# Binding an Exposed Strand on a YugN-like Protein

An exposed β-strand offers backbone hydrogen bonds, but water satisfies them already. A binder must replace that water while accommodating the side chains around the strand, which at this site are a mixture of aromatic rings, acids and bases. The target is a YugN-like family protein from Bacilli, and the binder is a 70-residue minibinder.

Target sequence: MYFENTNLENLTADQELIVSVMKKNGLECDGGWDYERMTFDKRFDTREGRYYLRVFSYAKSGDVGAHDAILTLMKPVLGKYYYPHGVEYGDDEVYPAHLVKKCEEILKKVKLDLEAFKIHA

Starting binder sequence: GRLRVPREDLRDFLERLSPEFKDFYRHLASKGRPVRHFEVFDDDYTYDFYYDPEEDSYIVFYFPRRRRHQ

Computed backbone of the complex, before any changes:
């Protein structure tokens, strides 16, 4: 499912700032695997299954992994993991309400932290 | 990388990438309509699929992965 009301879509900032804010809020990145894209994700293991909160990003300038890279965030998603190697983000999938609410709270904190650091940057 | 896969070719495309994706295809097909967005991955690549209803096909972005070693 897509999170439509986070105001994170198209947010552009220094990669180092974004990585720091994401990590503070429990989203890890796979930086250095792809020079065009960095994905921030948090894994949830629930009784209903395994889910990933993900925020994709792409380099607006610089290469992903370089210290001077500038990233633009894409619309946040929640995906259901399907063993062994698939993730579905479709609208027809059922997502636990408690997990959706938790993800909305996490994404709100990410937005607030990015705004706070942007003022001081 | 980027490519396009017609919806009717999705099963064969996924199976050619890995036999392990066959069960995931069955899951996707059980939805009754094309799934808007999904990904699969193996040891080498992530494949990120977006359904294009106008072309009845998937736009596929793929990029290398590296396994981390201890």

All structures and effects on binding come from a computational model and its assessment of the interface, so none is measured.

In the starting design, the binder's second strand pairs with the target: His37, Glu39 and Phe41 form backbone hydrogen bonds with target Tyr89, Val87 and His85, respectively. The binder's second helix lies against the same region. Each variant is compared with the parent sequence, meaning the best design so far.

## 1. Glu39 to Ala

Replacing binder Glu39 with Ala sharply reduces predicted binding. From the second strand, the glutamate forms a salt bridge with target Arg54, hydrogen-bonds to Tyr89 and rests against Val87. With alanine, the model cannot place the binder reliably. Alanine can still make backbone hydrogen bonds, so strand pairing alone seems insufficient.

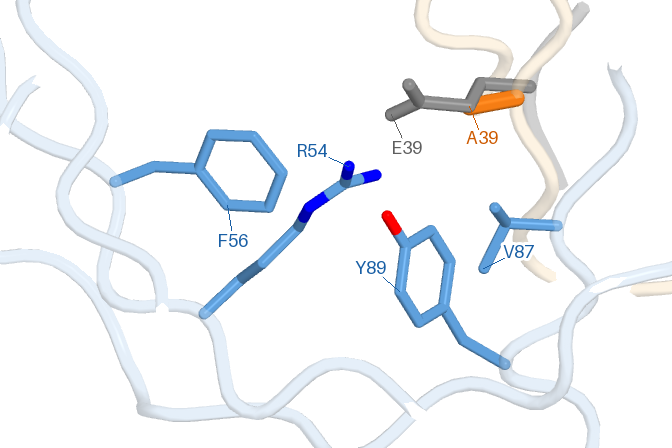
Binder Glu39 to Ala, with the old side chain in gray, the new one in orange and target Arg54, Phe56, Val87 and Tyr89 in blue. Each close-up shows one of several predicted models, with close polar atoms joined by dashes; only those that persist from model to model count as bonds in the text.

## 2. Arg68 to Pro

Changing binder Arg68 to Pro leaves predicted binding essentially unchanged. This terminal loop position loses its contact with target Trp33, and binder Phe63 loses its contact with target Arg37. Neither appears essential, and the parent sequence stands.

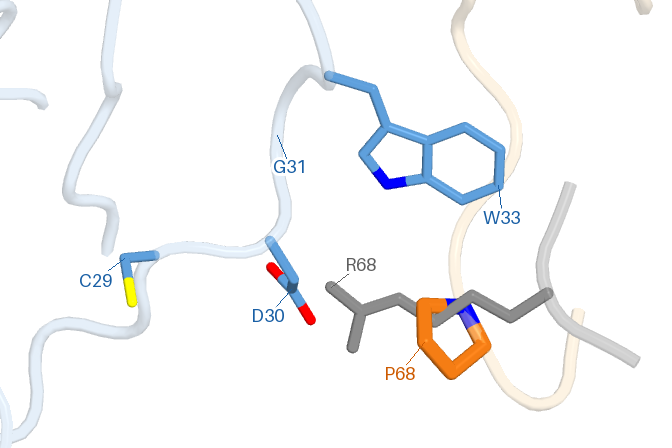
Binder Arg68 to Pro, shown with target Asp30 and Trp33.

## 3. Arg66 to Tyr

With Tyr in place of binder Arg66, computed binding stays level. Either side chain lies against target Trp33, plausibly because guanidinium and phenol groups both offer a flat face to an indole. This loop substitution is not kept.

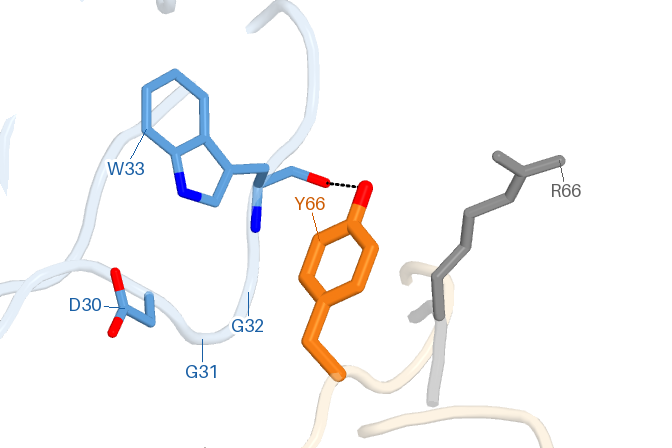
Binder Arg66 to Tyr, shown with target Asp30 through Trp33.

## 4. Val35 to Asn and Phe41 to Lys

Predicted affinity is lower when binder Val35 becomes Asn and Phe41 becomes Lys. Asn35, in a loop, adds a hydrogen bond to target Glu88. Lys41 preserves the strand pairing but brings a positive charge near target Arg54, while binder Glu20 and Phe21 lose their contacts with target His85. Charge repulsion is a reasonable suspect, although the substitutions are not tested separately.

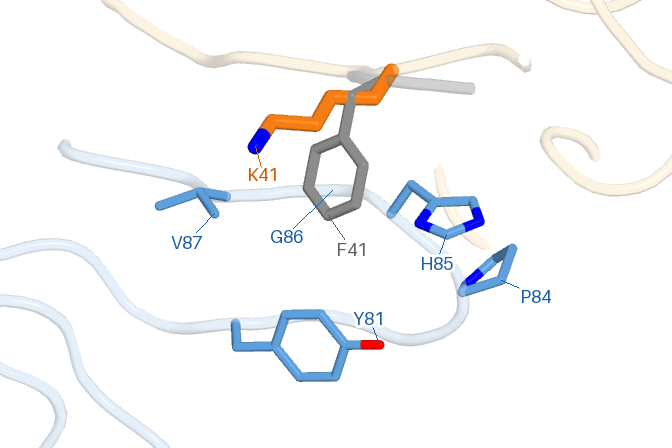
Binder Phe41 to Lys, shown with target Tyr81, His85 and Val87.

## 5. Phe41 to Tyr

Substituting Tyr for binder Phe41 makes little difference to predicted binding. Tyrosine stays against target His85, adds a hydrogen bond to Arg54 and reaches Val87, while binder Glu39 loses its packing against that valine. The new hydrogen bond may only repay the cost of removing water from the hydroxyl. The parent sequence retains Phe.

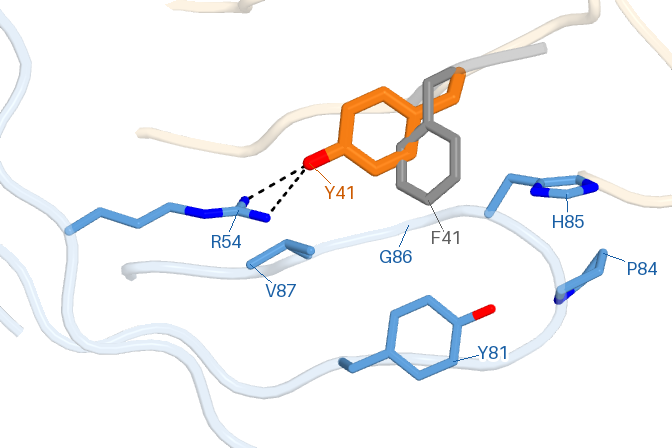
Binder Phe41 to Tyr, shown with target Arg54, His85 and Val87.

## 6. Phe41 to Trp

Changing binder Phe41 to Trp is predicted to strengthen binding. Where phenylalanine rests only on target His85, the larger indole spreads across Tyr81, His85, Gly86 and Val87, with the backbone pairing intact. This broader coverage probably outweighs the losses, which include the hydrogen bond from binder Glu20 to target His85. Trp41 enters the parent sequence.

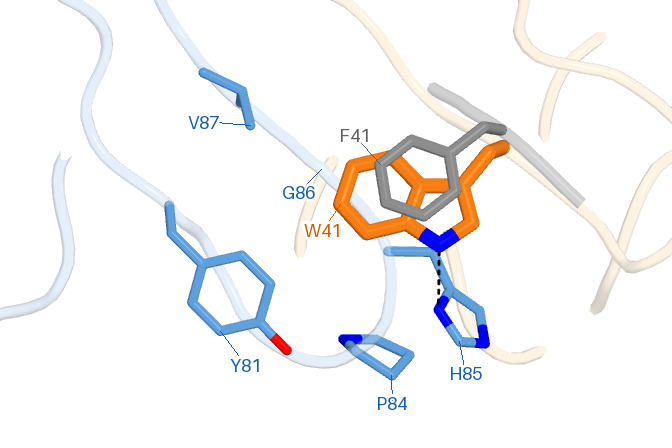
Binder Phe41 to Trp, shown with target Tyr81 and Pro84 through Val87.

## 7. Leu14 to Met and Phe63 to Tyr

Computed binding goes up when binder Leu14 becomes Met and Phe63 becomes Tyr. Position 14, in the first helix, has no lasting target contact in either form. On the fourth strand, Phe63 lies against target Asp34 in the parent sequence, whereas Tyr63 lies against Arg37.

Elsewhere, binder Glu20 regains its hydrogen bond to target His85, binder Phe24 gains packing against target Val87 and Glu88, and binder Asp48 loses its salt bridge to target Arg37. Neither substitution can be credited alone, and both are carried forward.

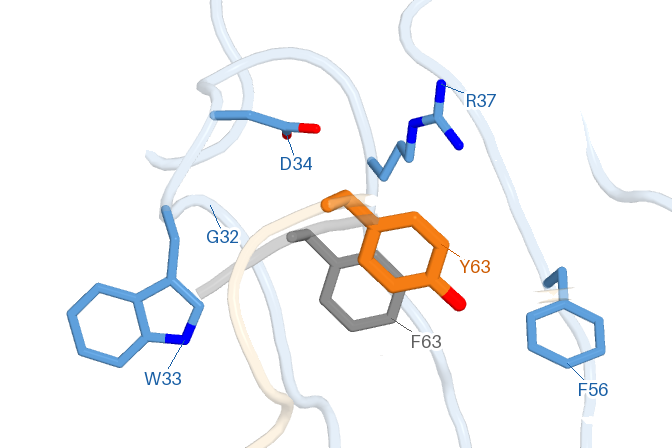
Binder Phe63 to Tyr, shown with target Trp33, Asp34 and Arg37.

## 8. Asp42 to Asn

Binder Asp42 to Asn leaves predicted affinity about where it was. Neither residue makes a persistent target contact from this loop, which may explain why removing the charge matters little. Asp42 stays.

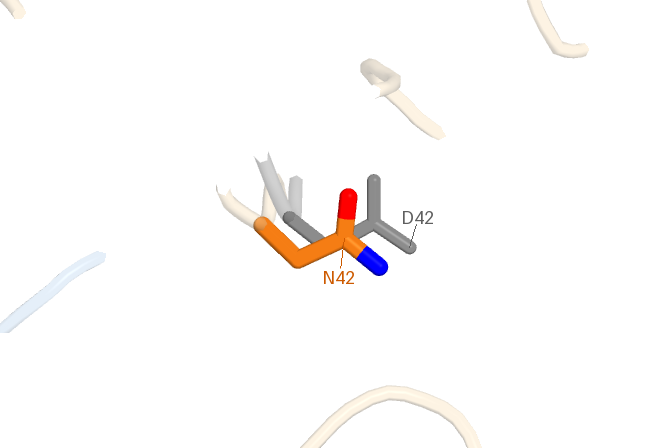
Binder Asp42 to Asn, with no target residue near enough to be drawn.

## 9. Trp41 to Phe

Returning binder Trp41 to Phe reduces predicted binding. The smaller ring touches target Tyr81, Pro84 and His85 but gives up Gly86 and Val87, and binder Phe24 loses contact with target Glu88. The reversal supports the idea that the indole's reach matters, and Trp41 remains.

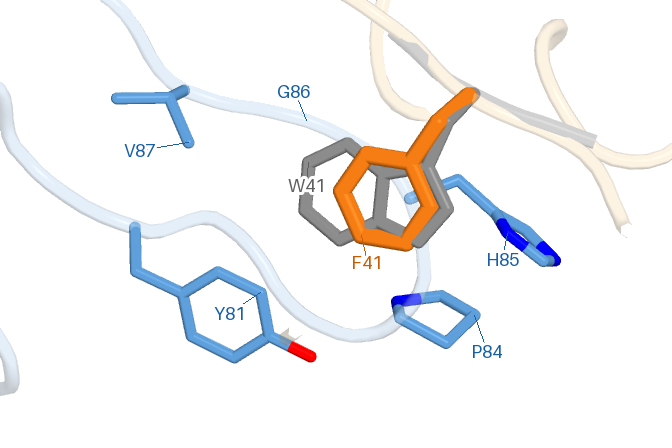
Binder Trp41 to Phe, shown with target Tyr81 and Pro84 through Val87.

## 10. Phe21 to Lys

With binder Phe21 changed to Lys, computed binding goes down. Lysine still touches target His85 from the second helix, but its neighbours lose contacts: binder Glu20 with target Pro84 and His85, and binder Phe24 with target Val87. The aromatic ring may therefore help seat the helix, and it is retained.

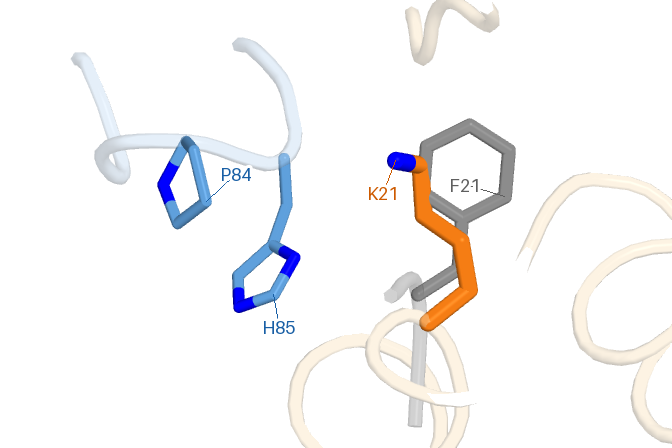
Binder Phe21 to Lys, shown with target Pro84 and His85.

## 11. Phe38 to Leu and Arg68 to Glu

The variant combining binder Phe38 to Leu and Arg68 to Glu is far inferior by the computed score. Position 38, on the second strand, only grazes the target in either form. In this parent sequence, Arg68 lies against target Glu28 and Asp30, hydrogen-bonds to the Cys29 backbone and forms a salt bridge with target Asp41. Glu68 exchanges all this for contact with target Tyr52.

Charge reversal beside an acidic patch could explain the loss. However, binder Glu39 also loses packing against target Val87 and Tyr89, so Leu38 may disturb the strand. The two effects cannot be separated here.

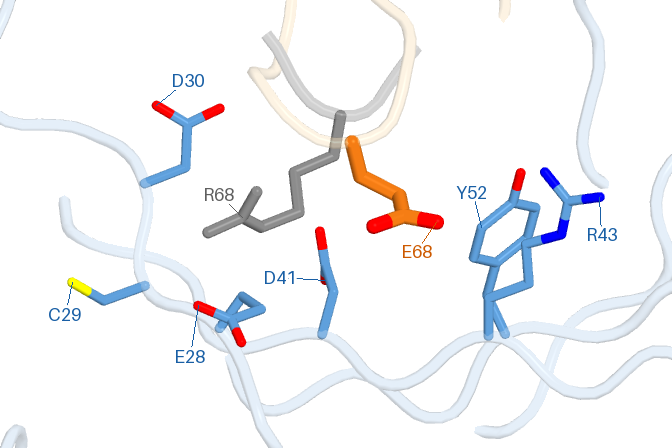
Binder Arg68 to Glu, shown with target Glu28, Asp30, Asp41 and Tyr52.

## 12. Leu28 to Lys and Val35 to Glu

Together, binder Leu28 to Lys and Val35 to Glu greatly lower predicted affinity. The original side chains, in the second helix and the following loop, both rest against target Glu88. The variant yields no dependable binding arrangement, so its contacts cannot be read. Glu35 may be repelled by that target glutamate, or the new charges may disrupt nonpolar packing. Both are discarded.

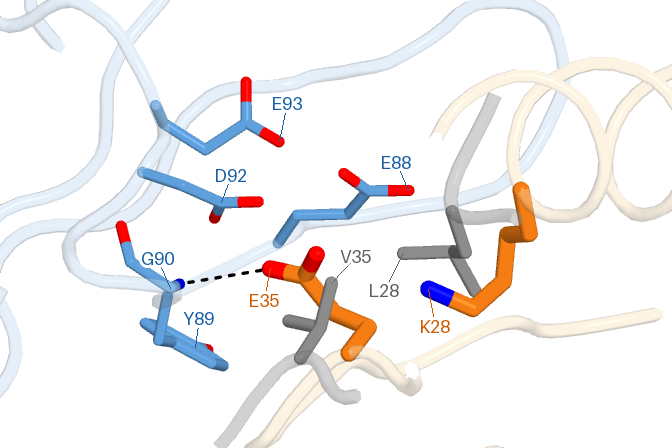
Binder Leu28 to Lys and Val35 to Glu, shown with target Glu88, Asp92 and Glu93.

## 13. Arg11 to Pro and Trp41 to His

Computed binding falls steeply when binder Arg11 becomes Pro and Trp41 becomes His. Histidine keeps the backbone bond and packing with target His85 but loses Tyr81, Gly86 and Val87. Position 11 has no stable target contact, though proline lacks an amide hydrogen and could distort the first helix. Either substitution may contribute.

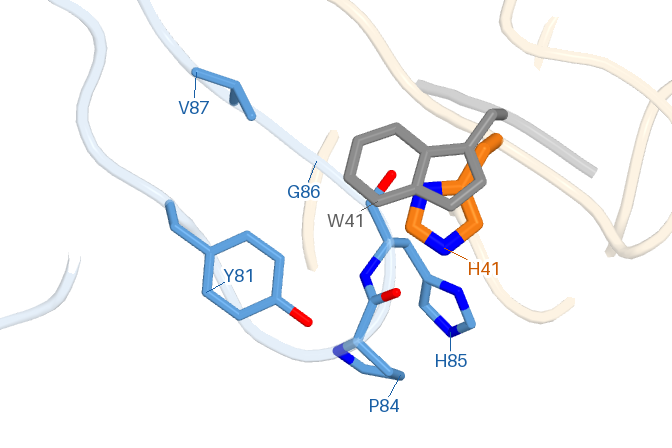
Binder Trp41 to His, shown with target Tyr81, His85 and Val87.

## 14. Glu39 to Tyr

Replacing binder Glu39 with Tyr is predicted to weaken binding severely. As with alanine, the model finds no convincing placement for the binder. Neither a small nor a large neutral residue replaces glutamate, which suggests that its carboxylate, engaging target Arg54 and Tyr89, is the important feature.

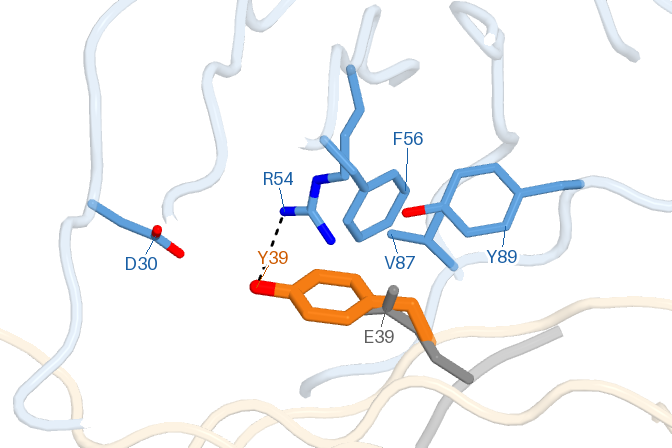
Binder Glu39 to Tyr, shown with target Arg54, Phe56, Val87 and Tyr89.

## 15. Arg33 to Asn

Predicted binding holds steady when binder Arg33 becomes Asn. The loop's salt bridge to target Asp92 dwindles to a glancing contact. Ion pairs in loops often contribute little because water competes for both charges, and that may apply here. The parent sequence keeps Arg33.

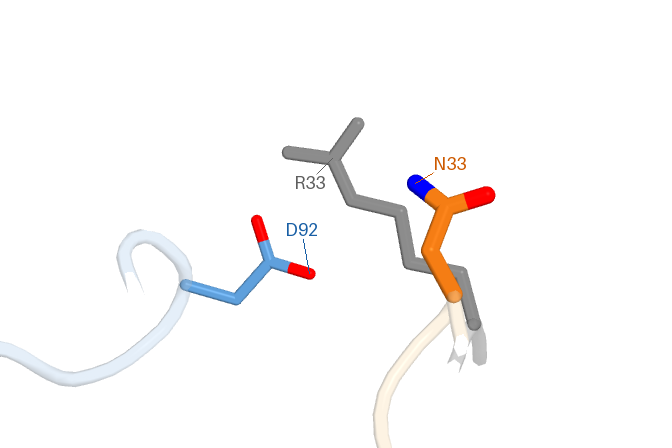
Binder Arg33 to Asn, shown with target Asp92.

## 16. Asp48 to Gln

Changing binder Asp48 to Gln improves predicted binding. In this parent sequence the aspartate, on the third strand, has no consistent target partner, whereas the longer, neutral glutamine reaches target Phe56. Binder Arg66 also leaves the like charge of target Arg54 and settles against Trp33. Both the new packing and the loop adjustment may help. Gln48 is carried forward.

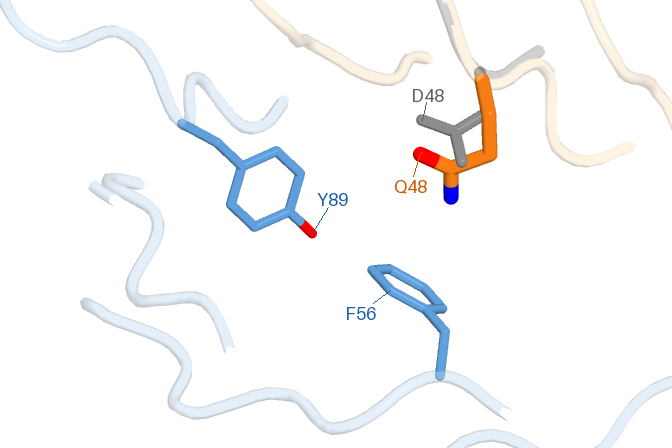
Binder Asp48 to Gln, shown with target Phe56 and Tyr89.

## 17. Arg36 to Lys

Binder Arg36 to Lys has no clear effect on computed binding. From this loop, lysine keeps the packing against target Tyr2 and the salt bridge to Asp91. It loses the salt bridge to target Glu4 but also avoids the positive charge of target Lys75, so the changes may cancel. Arg36 stays.

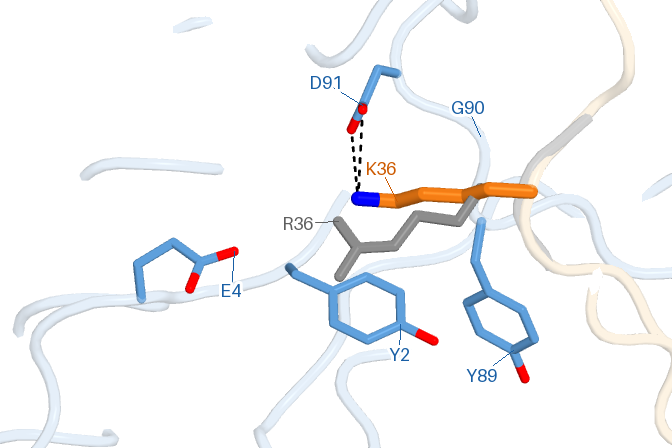
Binder Arg36 to Lys, shown with target Tyr2, Glu4 and Asp91.

## 18. Trp41 to His

On its own, binder Trp41 to His lowers predicted affinity. The small, polar ring again holds target His85 while losing Tyr81, Gly86 and Val87, and binder Glu20 and Phe24 lose packing against target Pro84 and Glu88, respectively. The drop is milder than in variant 13, hinting that Pro11 adds a penalty there, although the parent sequences differ.

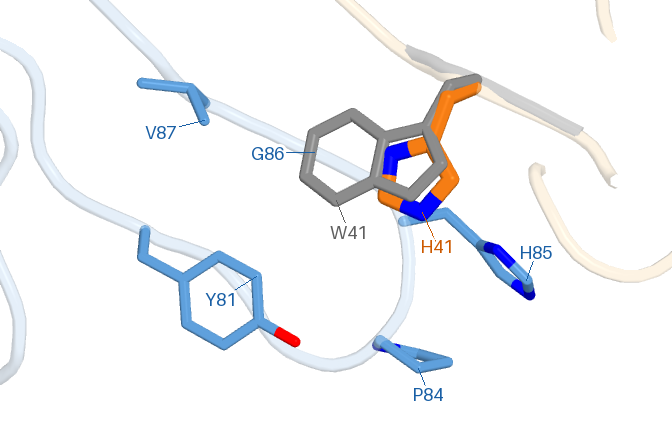
Binder Trp41 to His, shown with target Tyr81 and Pro84 through Val87.

## What this target wants from a binder

The best design is variant 16, which carries Leu14 to Met, Phe41 to Trp, Asp48 to Gln and Phe63 to Tyr. Its predicted binding is much improved over the start, and its interface is modelled with confidence.

Final binder sequence: GRLRVPREDLRDFMERLSPEFKDFYRHLASKGRPVRHFEVWDDDYTYQFYYDPEEDSYIVFYYPRRRRHQ

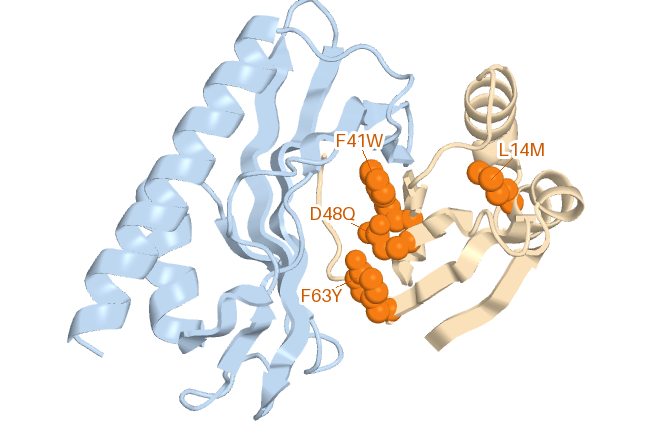
The final complex, with the target in pale blue, the binder in pale orange and side chains that differ from the start as orange spheres.

The predictions favor a binder strand that pairs through positions 37, 39 and 41 with target Tyr89, Val87 and His85. They favor glutamate at 39, facing target Arg54, and tryptophan at 41. Of the residues tried at 41, only tryptophan spans target Tyr81, His85, Gly86 and Val87 together.

Around this strand, they favor neutral Gln48 against target Phe56 and aromatic Phe21 in the second helix. Nonpolar Leu28 and Val35 beside target Glu88 are supported only as a pair, as are Met14 and Tyr63. Binder loop positions 33, 36 and 66 tolerate the substitutions tried, and 68 tolerates proline in the starting design.

The clearest things to avoid, by these predictions, are removing the binder's carboxylate at 39, shrinking the ring at 41 and placing lysine at 21. Combined substitutions also warn, less certainly, against proline in the first helix and against like charges facing each other: binder Lys41 near target Arg54, or binder Glu35 and Glu68 near the target's acidic patches.